# Mutations in an antibody Fv against an S4 domain protein

The target was the RNA-binding S4 domain-containing protein of Candidatus Aminicenantes bacterium.

Target sequence: MITSHIPLIDFLVNQNIFPSRAEAKRTIRQGGIYLDGERIKDIAFIIDFKEKSEFILKIGKKKFYKILKHK

Starting Fv, numbered sequentially along each chain: VH: QVQLVQSGAEVKKPGSSVKVSCKASGGTLSNSIIGWVRQAPGQGLEWVGSVNVVIGIPNYARKFQGRVTITADKSSNIAYMELTSLRFEDTAVYYCARKKITKNGDFLTINLNDRFVWGQGTTVTVSS VL: QSALTQPPSASGSPGQSVTISCTGTYNIVKYGFVVSWYQQHAGKVPKLMIFEDDKRLSGVPDRFSGSKSGNTASLTVSGLQAEDEADYYCSSWDIGANGLVFGGGTKLTVL

The two are predicted to dock like this:
């Protein structure tokens, strides 16, 4: 259930990593989300899944998600 | 190899609630996203919502927000969808569907290309 | 009044090709329009056939193909056979609906 472009906050809700957009936004504002080691600062950040085959999300201190778009 | 077996048909009155179960066999629900889709007689498919069983976080389609609760019990290997304040329009076949999550140490791996495996469906009839 | 619009029916004779369209509204296409296709025979559960616009699930005959241009996705069934008679649904994520949305379905009749 994935689009080729999606706001990170919608992806996080879509994948049931966050229960709401509001909670995802709060966590971004608090500096609690990293994508491939880089802190996400913009609540409007867009992931382009046609250009990325895998990436690592770090949520808070200890939660890591590896997202694959391969067979 | 995971198969999903759903609870039997239900006949309910308007205003009541229904709770449909979805039991995994041949594997565990613990590392799963479980989604729910319904289909009214002669109508198309409609997404209801889902739950990430690993962390217990649900996502509900906006149409159902406030009336649906989607949960999972890791120990019994059963997921549930409860729909309250039933209306005649809630008459449908309700399907559960599972997508796996792989847990490797501190990492939860979600392959976006993985498919859902569907249960057989549960008919819910809302009738007075 | 789905955010994905499909024709309600389509038909073709055996051996012909039929194309079923799926047109998305702004809320579907706004962040990239990615489509899956499901086949449902009468009385059966839906079966995923195509994902990510044009990728065929293992075991799906290669006469089923998906494509997309702009805000319209298409499922083409070539070499039409009697067993292809079924309902076909497109699906995509709709941010406005906060979830997956399905088209209204297309009943394919093999003449």

All structures and effects of mutations came from computational prediction rather than measurement.

## Heavy-chain Ile33Val and light-chain Gly32Arg

With valine in place of heavy-chain Ile33 (CDR-H1) and arginine in place of light-chain Gly32 (CDR-L1), predicted binding was worse. Both original residues had only grazed the target. Arg32 gained a backbone hydrogen bond with target His5 and lay against Ile6, but heavy-chain Ser50 lost a bond to target Asn16 and heavy-chain Asn113 left target His70. The starting design remained the baseline.

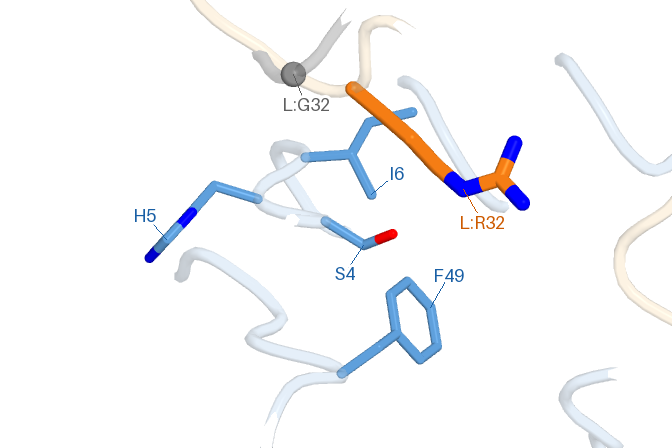
Arginine (orange) in place of light-chain Gly32 (gray, overlaid on the new pose), with target Ser4, His5, Ile6 and Phe49 (blue). Dashes in these pictures mark polar contacts in a single prediction; a bond that most other predictions lack is treated as absent in the text.

## Heavy-chain Thr109Asn and Phe116Tyr

Asparagine in place of heavy-chain Thr109 and tyrosine in place of Phe116, both in CDR-H3, had an unfavorable predicted effect. Thr109 had rested against target Lys66 and Leu68, whereas Phe116 had no consistent partner. The variant could not be placed reliably, leaving the cause unresolved.

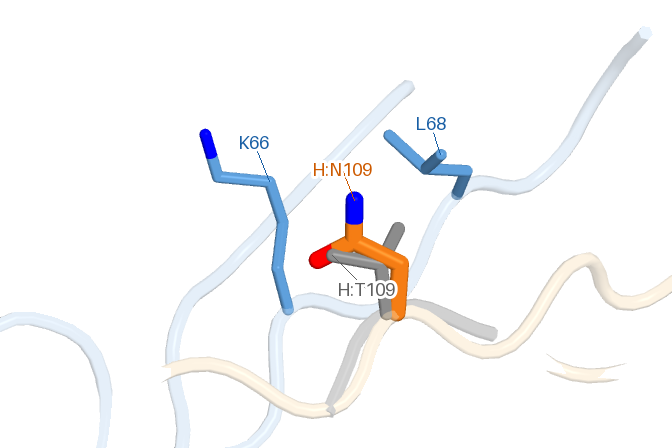
Asparagine in place of heavy-chain Thr109, with target Lys66 and Leu68.

## Heavy-chain Asn111Asp and light-chain Ile95Val

Aspartate in place of heavy-chain Asn111 (CDR-H3) and valine in place of light-chain Ile95 (CDR-L3) merited attention because they improved predicted binding. Asn111 had hydrogen-bonded to the backbone of target His70. Aspartate also bonded to this histidine, a plausible partner for a carboxylate, and stayed against target Leu68.

The smaller Val95 kept its contact with target Asp10, added Ile6 and formed backbone hydrogen bonds to Asn14 and Arg21, perhaps because the loop could settle closer. Light-chain Tyr31 also gained contacts with target Thr3 and Ser4. Neither mutation could be credited alone, and both entered the baseline.

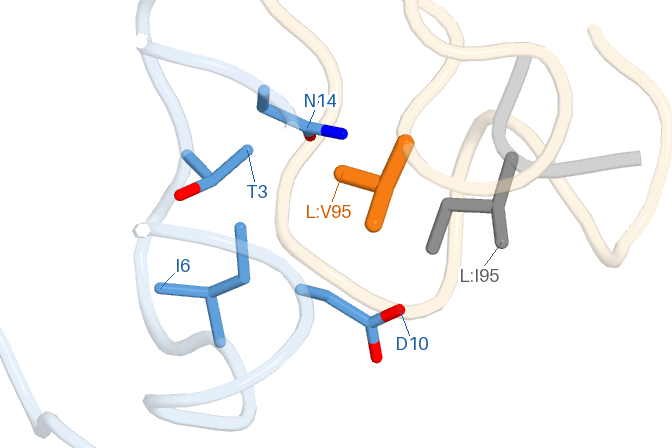
Valine in place of light-chain Ile95, overlaid in the new pose, with target Thr3, Ile6, Asp10 and Asn14.

## Light-chain Tyr31Arg

In the prediction, arginine in place of light-chain Tyr31 (CDR-L1) appeared to compromise binding severely. Tyrosine had covered target Thr3, His5 and Pro7 while pairing its backbone with Ser4 and His5. Arginine merely brushed Pro7, and other light-chain contacts with target Met1, Ile2 and Ile6 disappeared. The flat ring probably supported this N-terminal segment better than a flexible, charged chain could.

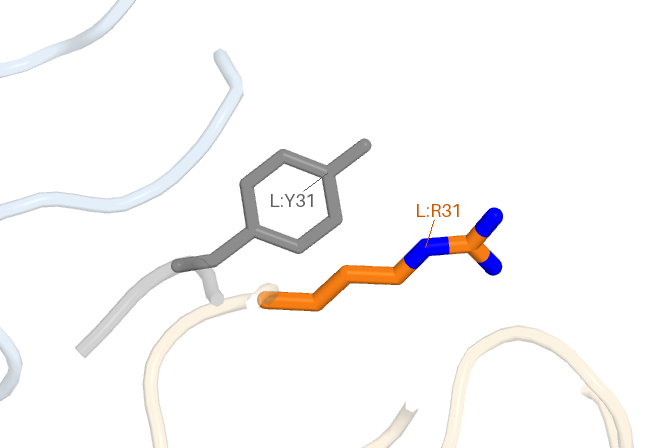
Arginine in place of light-chain Tyr31, overlaid in the new pose, with no target residue near enough to draw.

## Heavy-chain Phe107Tyr and light-chain Glu52Gln

With tyrosine in place of heavy-chain Phe107 (CDR-H3) and glutamine in place of light-chain Glu52 (CDR-L2), computed binding was far worse. The ring still met target Ile56 and Phe64, but Gln52 lost the glutamate's contact with target Ile2, and light-chain Tyr31 loosened its hold on target Thr3 and Ser4. These losses, or a hydroxyl beside nonpolar residues, could have been responsible.

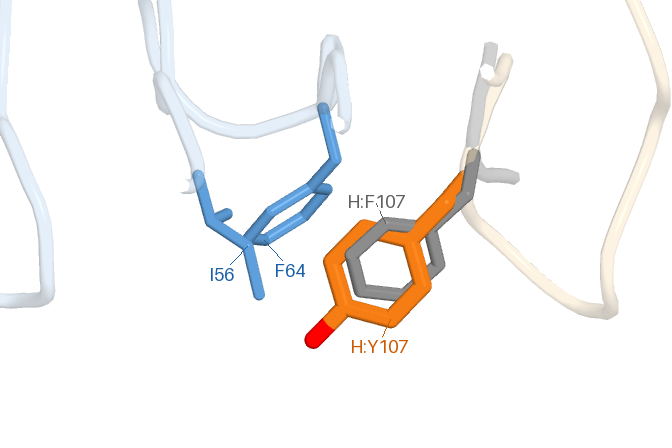
Tyrosine in place of heavy-chain Phe107, with target Ile56 and Phe64.

## Heavy-chain Phe107Leu and Ile110Ala

For leucine in place of heavy-chain Phe107 and alanine in place of Ile110, the predicted effect was strongly unfavorable. Ile110 had packed against target Gln15, Tyr65 and Ile67, whereas alanine kept only a backbone bond with Lys66. The pose changed, carrying residue 107 to target Phe11, Phe49 and Lys69. CDR-H3 had plausibly lost a hydrophobic anchor.

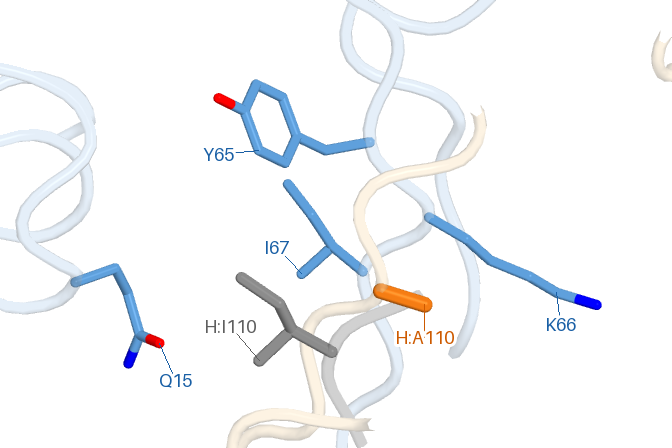
Alanine in place of heavy-chain Ile110, with target Gln15, Tyr65, Lys66 and Ile67.

## Heavy-chain Leu112Asp

Aspartate in place of heavy-chain Leu112 (CDR-H3) was instructive because it greatly impaired predicted binding. Leucine had occupied a largely nonpolar patch including target Phe11, Phe49 and Ile67. Aspartate lay against target Phe64 in a different pose, consistent with the cost of burying a charge in that patch.

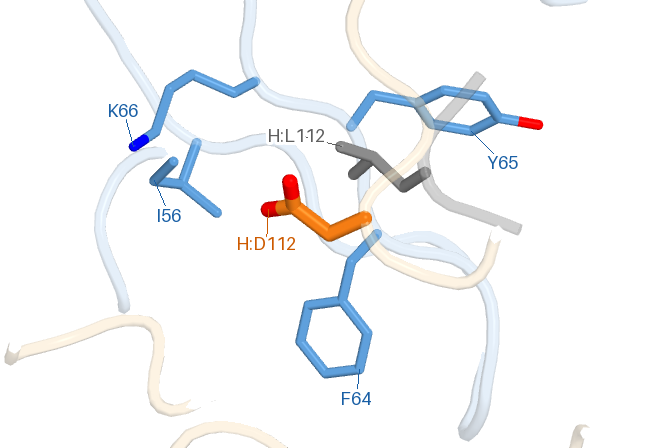
Aspartate in place of heavy-chain Leu112, overlaid in the new pose, with target Ile56, Phe64, Tyr65 and Lys66.

## Heavy-chain Asn59Phe and Lys99Asp

As modelled, phenylalanine in place of heavy-chain Asn59 (CDR-H2) and aspartate in place of Lys99 (CDR-H3) appeared to weaken binding sharply. Asn59 had hydrogen-bonded to target Asn16, which a phenyl ring cannot do, while Lys99 had only skimmed target Met1. No dependable pose emerged to show what the replacements did.

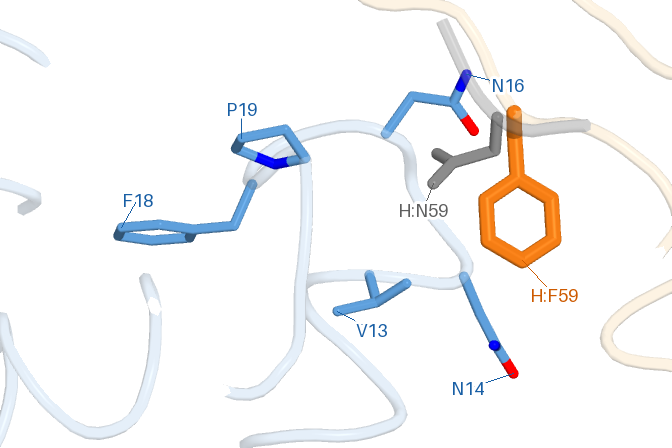
Phenylalanine in place of heavy-chain Asn59, overlaid on the earlier pose, with target Val13, Asn14, Asn16, Phe18 and Pro19.

## Heavy-chain Ile33Val and Leu108Gly

With valine in place of heavy-chain Ile33 and glycine in place of Leu108 (CDR-H3), predicted binding was worse. Residue 33 lost a marginal contact with target Gln15. Leu108 had lain against target Tyr65 and paired its backbone with Phe64 and Lys66, but glycine paired with Leu68 in a shifted pose. Its flexibility may have let the loop slip along the target strand.

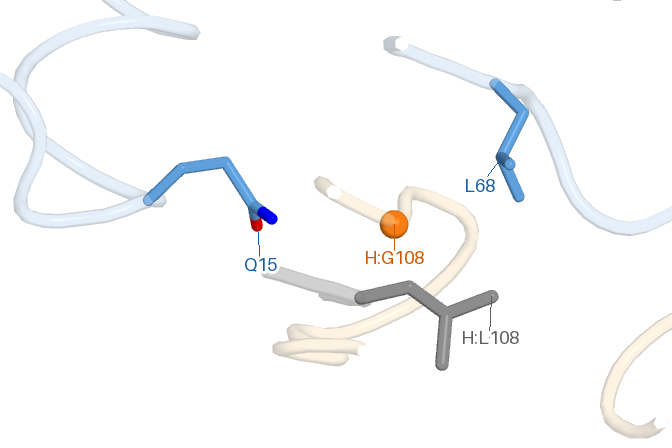
Glycine in place of heavy-chain Leu108, overlaid in the new pose, with target Gln15 and Leu68.

## Heavy-chain Leu108Ile and Asp111Thr

Isoleucine in place of heavy-chain Leu108 and threonine in place of Asp111 had a very unfavorable computed effect. Isoleucine preserved leucine's contacts, while threonine touched target His70 without the hydrogen bond and left Leu68. This suggested a cost at position 111, although the altered branching at 108 could not be excluded.

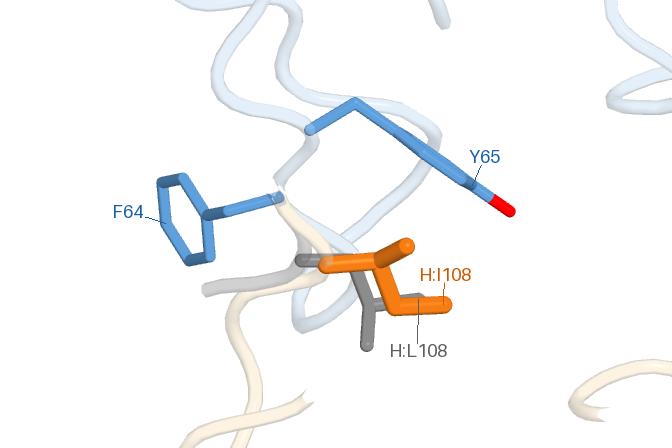
Isoleucine in place of heavy-chain Leu108, with target Phe64 and Tyr65.

## Heavy-chain Ile110Leu

Leucine in place of heavy-chain Ile110 deserved a look because it impaired predicted binding. It kept the backbone pairing and exchanged target Gln15 for Ile17, while heavy-chain Leu112 lost target Lys69. Gains and losses elsewhere gave no clear explanation, but the site seemed sensitive to shape, perhaps favoring isoleucine's strand-forming β-branch.

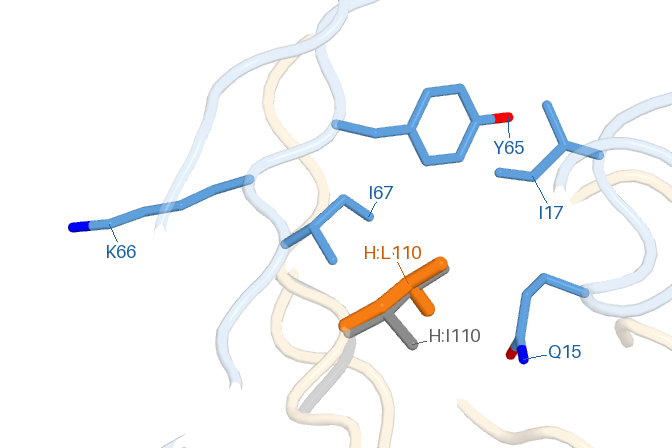
Leucine in place of heavy-chain Ile110, with target Gln15, Ile17, Tyr65, Lys66 and Ile67.

## Heavy-chain Lys99Tyr

By prediction, tyrosine in place of heavy-chain Lys99 appeared to be neutral. The faint contact with target Met1 vanished and the pose changed, so the contacts did not explain the similar outcome. The baseline kept lysine.

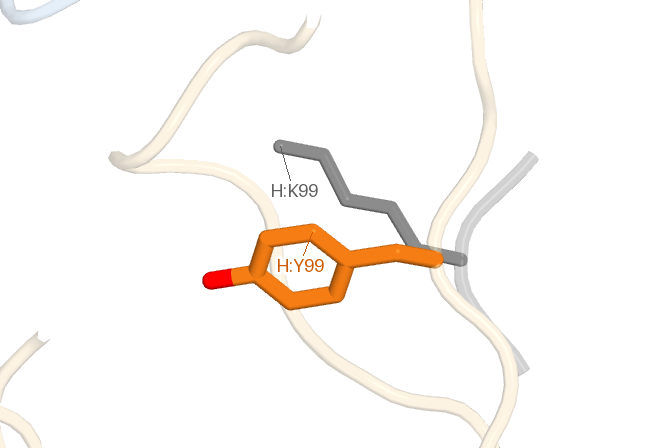
Tyrosine in place of heavy-chain Lys99, overlaid in the new pose, with no target residue near enough to draw.

## Heavy-chain Leu112Val and light-chain Tyr31Ser

With valine in place of heavy-chain Leu112 and serine in place of light-chain Tyr31, modelled binding was much worse. Valine still met target Phe11 and Phe49 but no longer reached Ile67. Serine, like arginine earlier, gave up the backbone bonds with target Ser4 and His5, and light-chain contacts with target Met1 and Ile2 again disappeared. Either smaller side chain could have contributed.

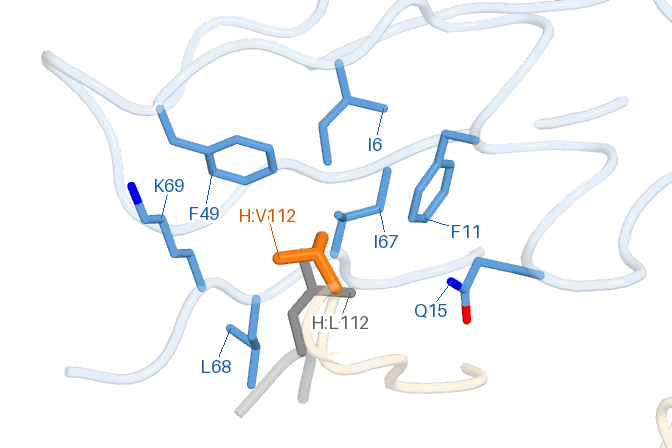
Valine in place of heavy-chain Leu112, with target residues including Phe11, Phe49, Ile67 and Leu68.

## Heavy-chain Asn52Leu and Ile57Thr

For leucine in place of heavy-chain Asn52 and threonine in place of Ile57, both in CDR-H2, the predicted effect was essentially null. Residue 52 stayed against target Asn16. Threonine kept isoleucine's contacts with target Asn16 and Pro19 but lost Phe18. The baseline was unchanged.

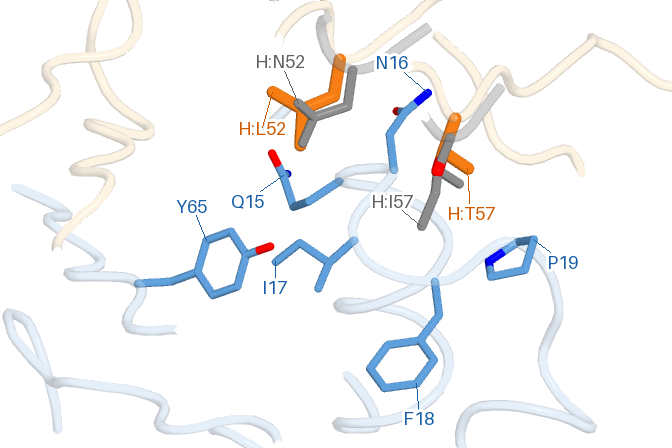
Leucine and threonine in place of heavy-chain Asn52 and Ile57, with target residues including Asn16, Phe18 and Pro19.

## Heavy-chain Asp106Asn and Phe107Met

Asparagine in place of heavy-chain Asp106 and methionine in place of Phe107 were of interest because they improved predicted binding. Asp106 had scarcely reached target Lys62 and Phe64, whereas asparagine paired its backbone with Phe64. Methionine retained target Ile56 and Phe64 and added Lys66. A flexible nonpolar side chain beside a neutral amide may have let CDR-H3 extend its strand pairing. Both mutations joined the baseline, their separate shares unknown.

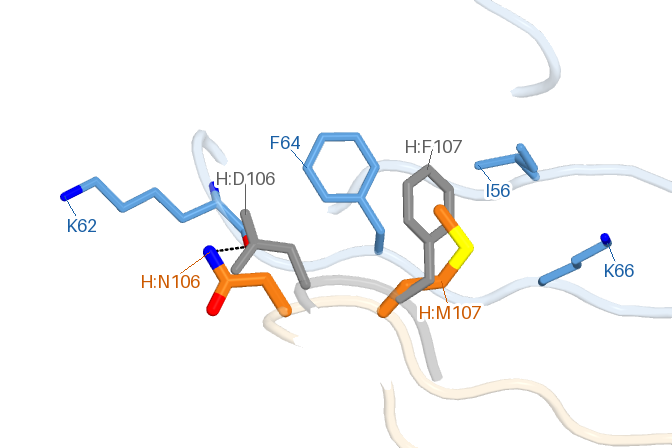
Asparagine and methionine in place of heavy-chain Asp106 and Phe107, with target Ile56, Lys62, Phe64 and Lys66.

## Heavy-chain Asn52Leu

As computed, leucine in place of heavy-chain Asn52, now alone, appeared to boost binding. Both side chains rested against target Asn16, so the contacts did not account for the gain. The earlier neutral result may have reflected an offsetting cost of heavy-chain Thr57, or the different baseline. Leucine was retained.

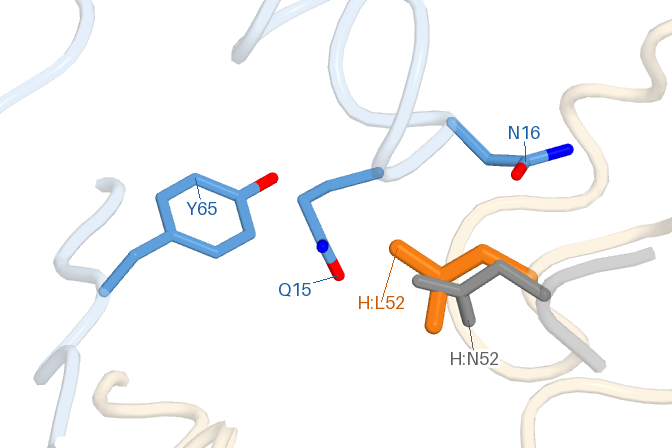
Leucine in place of heavy-chain Asn52, with target Gln15, Asn16 and Tyr65.

## The resulting design

The best design carried heavy-chain Leu52, Asn106, Met107 and Asp111 with light-chain Val95. Its interface was modelled with confidence, and its predicted binding was far better than that of the starting Fv.

Final sequence: VH: QVQLVQSGAEVKKPGSSVKVSCKASGGTLSNSIIGWVRQAPGQGLEWVGSVLVVIGIPNYARKFQGRVTITADKSSNIAYMELTSLRFEDTAVYYCARKKITKNGNMLTIDLNDRFVWGQGTTVTVSS VL: QSALTQPPSASGSPGQSVTISCTGTYNIVKYGFVVSWYQQHAGKVPKLMIFEDDKRLSGVPDRFSGSKSGNTASLTVSGLQAEDEADYYCSSWDVGANGLVFGGGTKLTVL

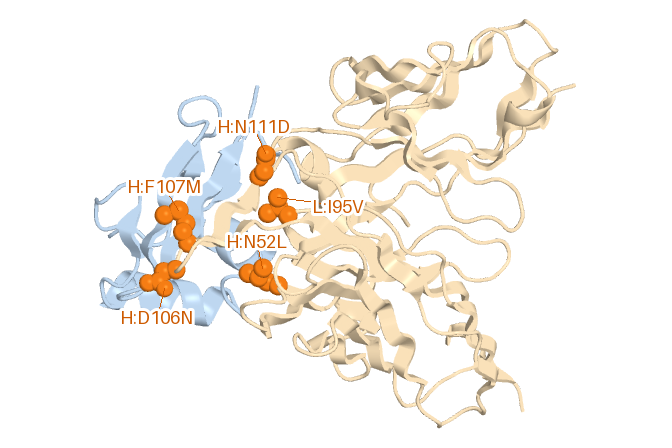
The final complex, with the target pale blue, the binder pale orange and the mutated side chains as orange spheres.

## What the predictions favored

The predictions favored a CDR-H3 whose backbone paired with target Phe64, Lys66 and Leu68, supported by well-fitted nonpolar side chains. Heavy-chain Met107 covered target Ile56 and Phe64, Leu108 met target Tyr65, Ile110 met target Ile67, and Leu112 lay against target Phe11 and Phe49. Polar residues suited heavy-chain positions 106 and 111, with asparagine bonding to the target backbone and aspartate to target His70.

On the flanks, they favored aromatic light-chain Tyr31 along the target's N-terminal segment and compact light-chain Val95 near target Ile6 and Asp10. Target Asn16 was best served by heavy-chain Leu52 amid CDR-H2 hydrogen bonds.

The clearest changes to avoid were aspartate at heavy-chain 112, arginine at light-chain 31 and even the conservative leucine at heavy-chain 110. Shrinking heavy-chain 108, 110 or 112, or light-chain 31, was also disfavored, though only paired mutations supplied that evidence.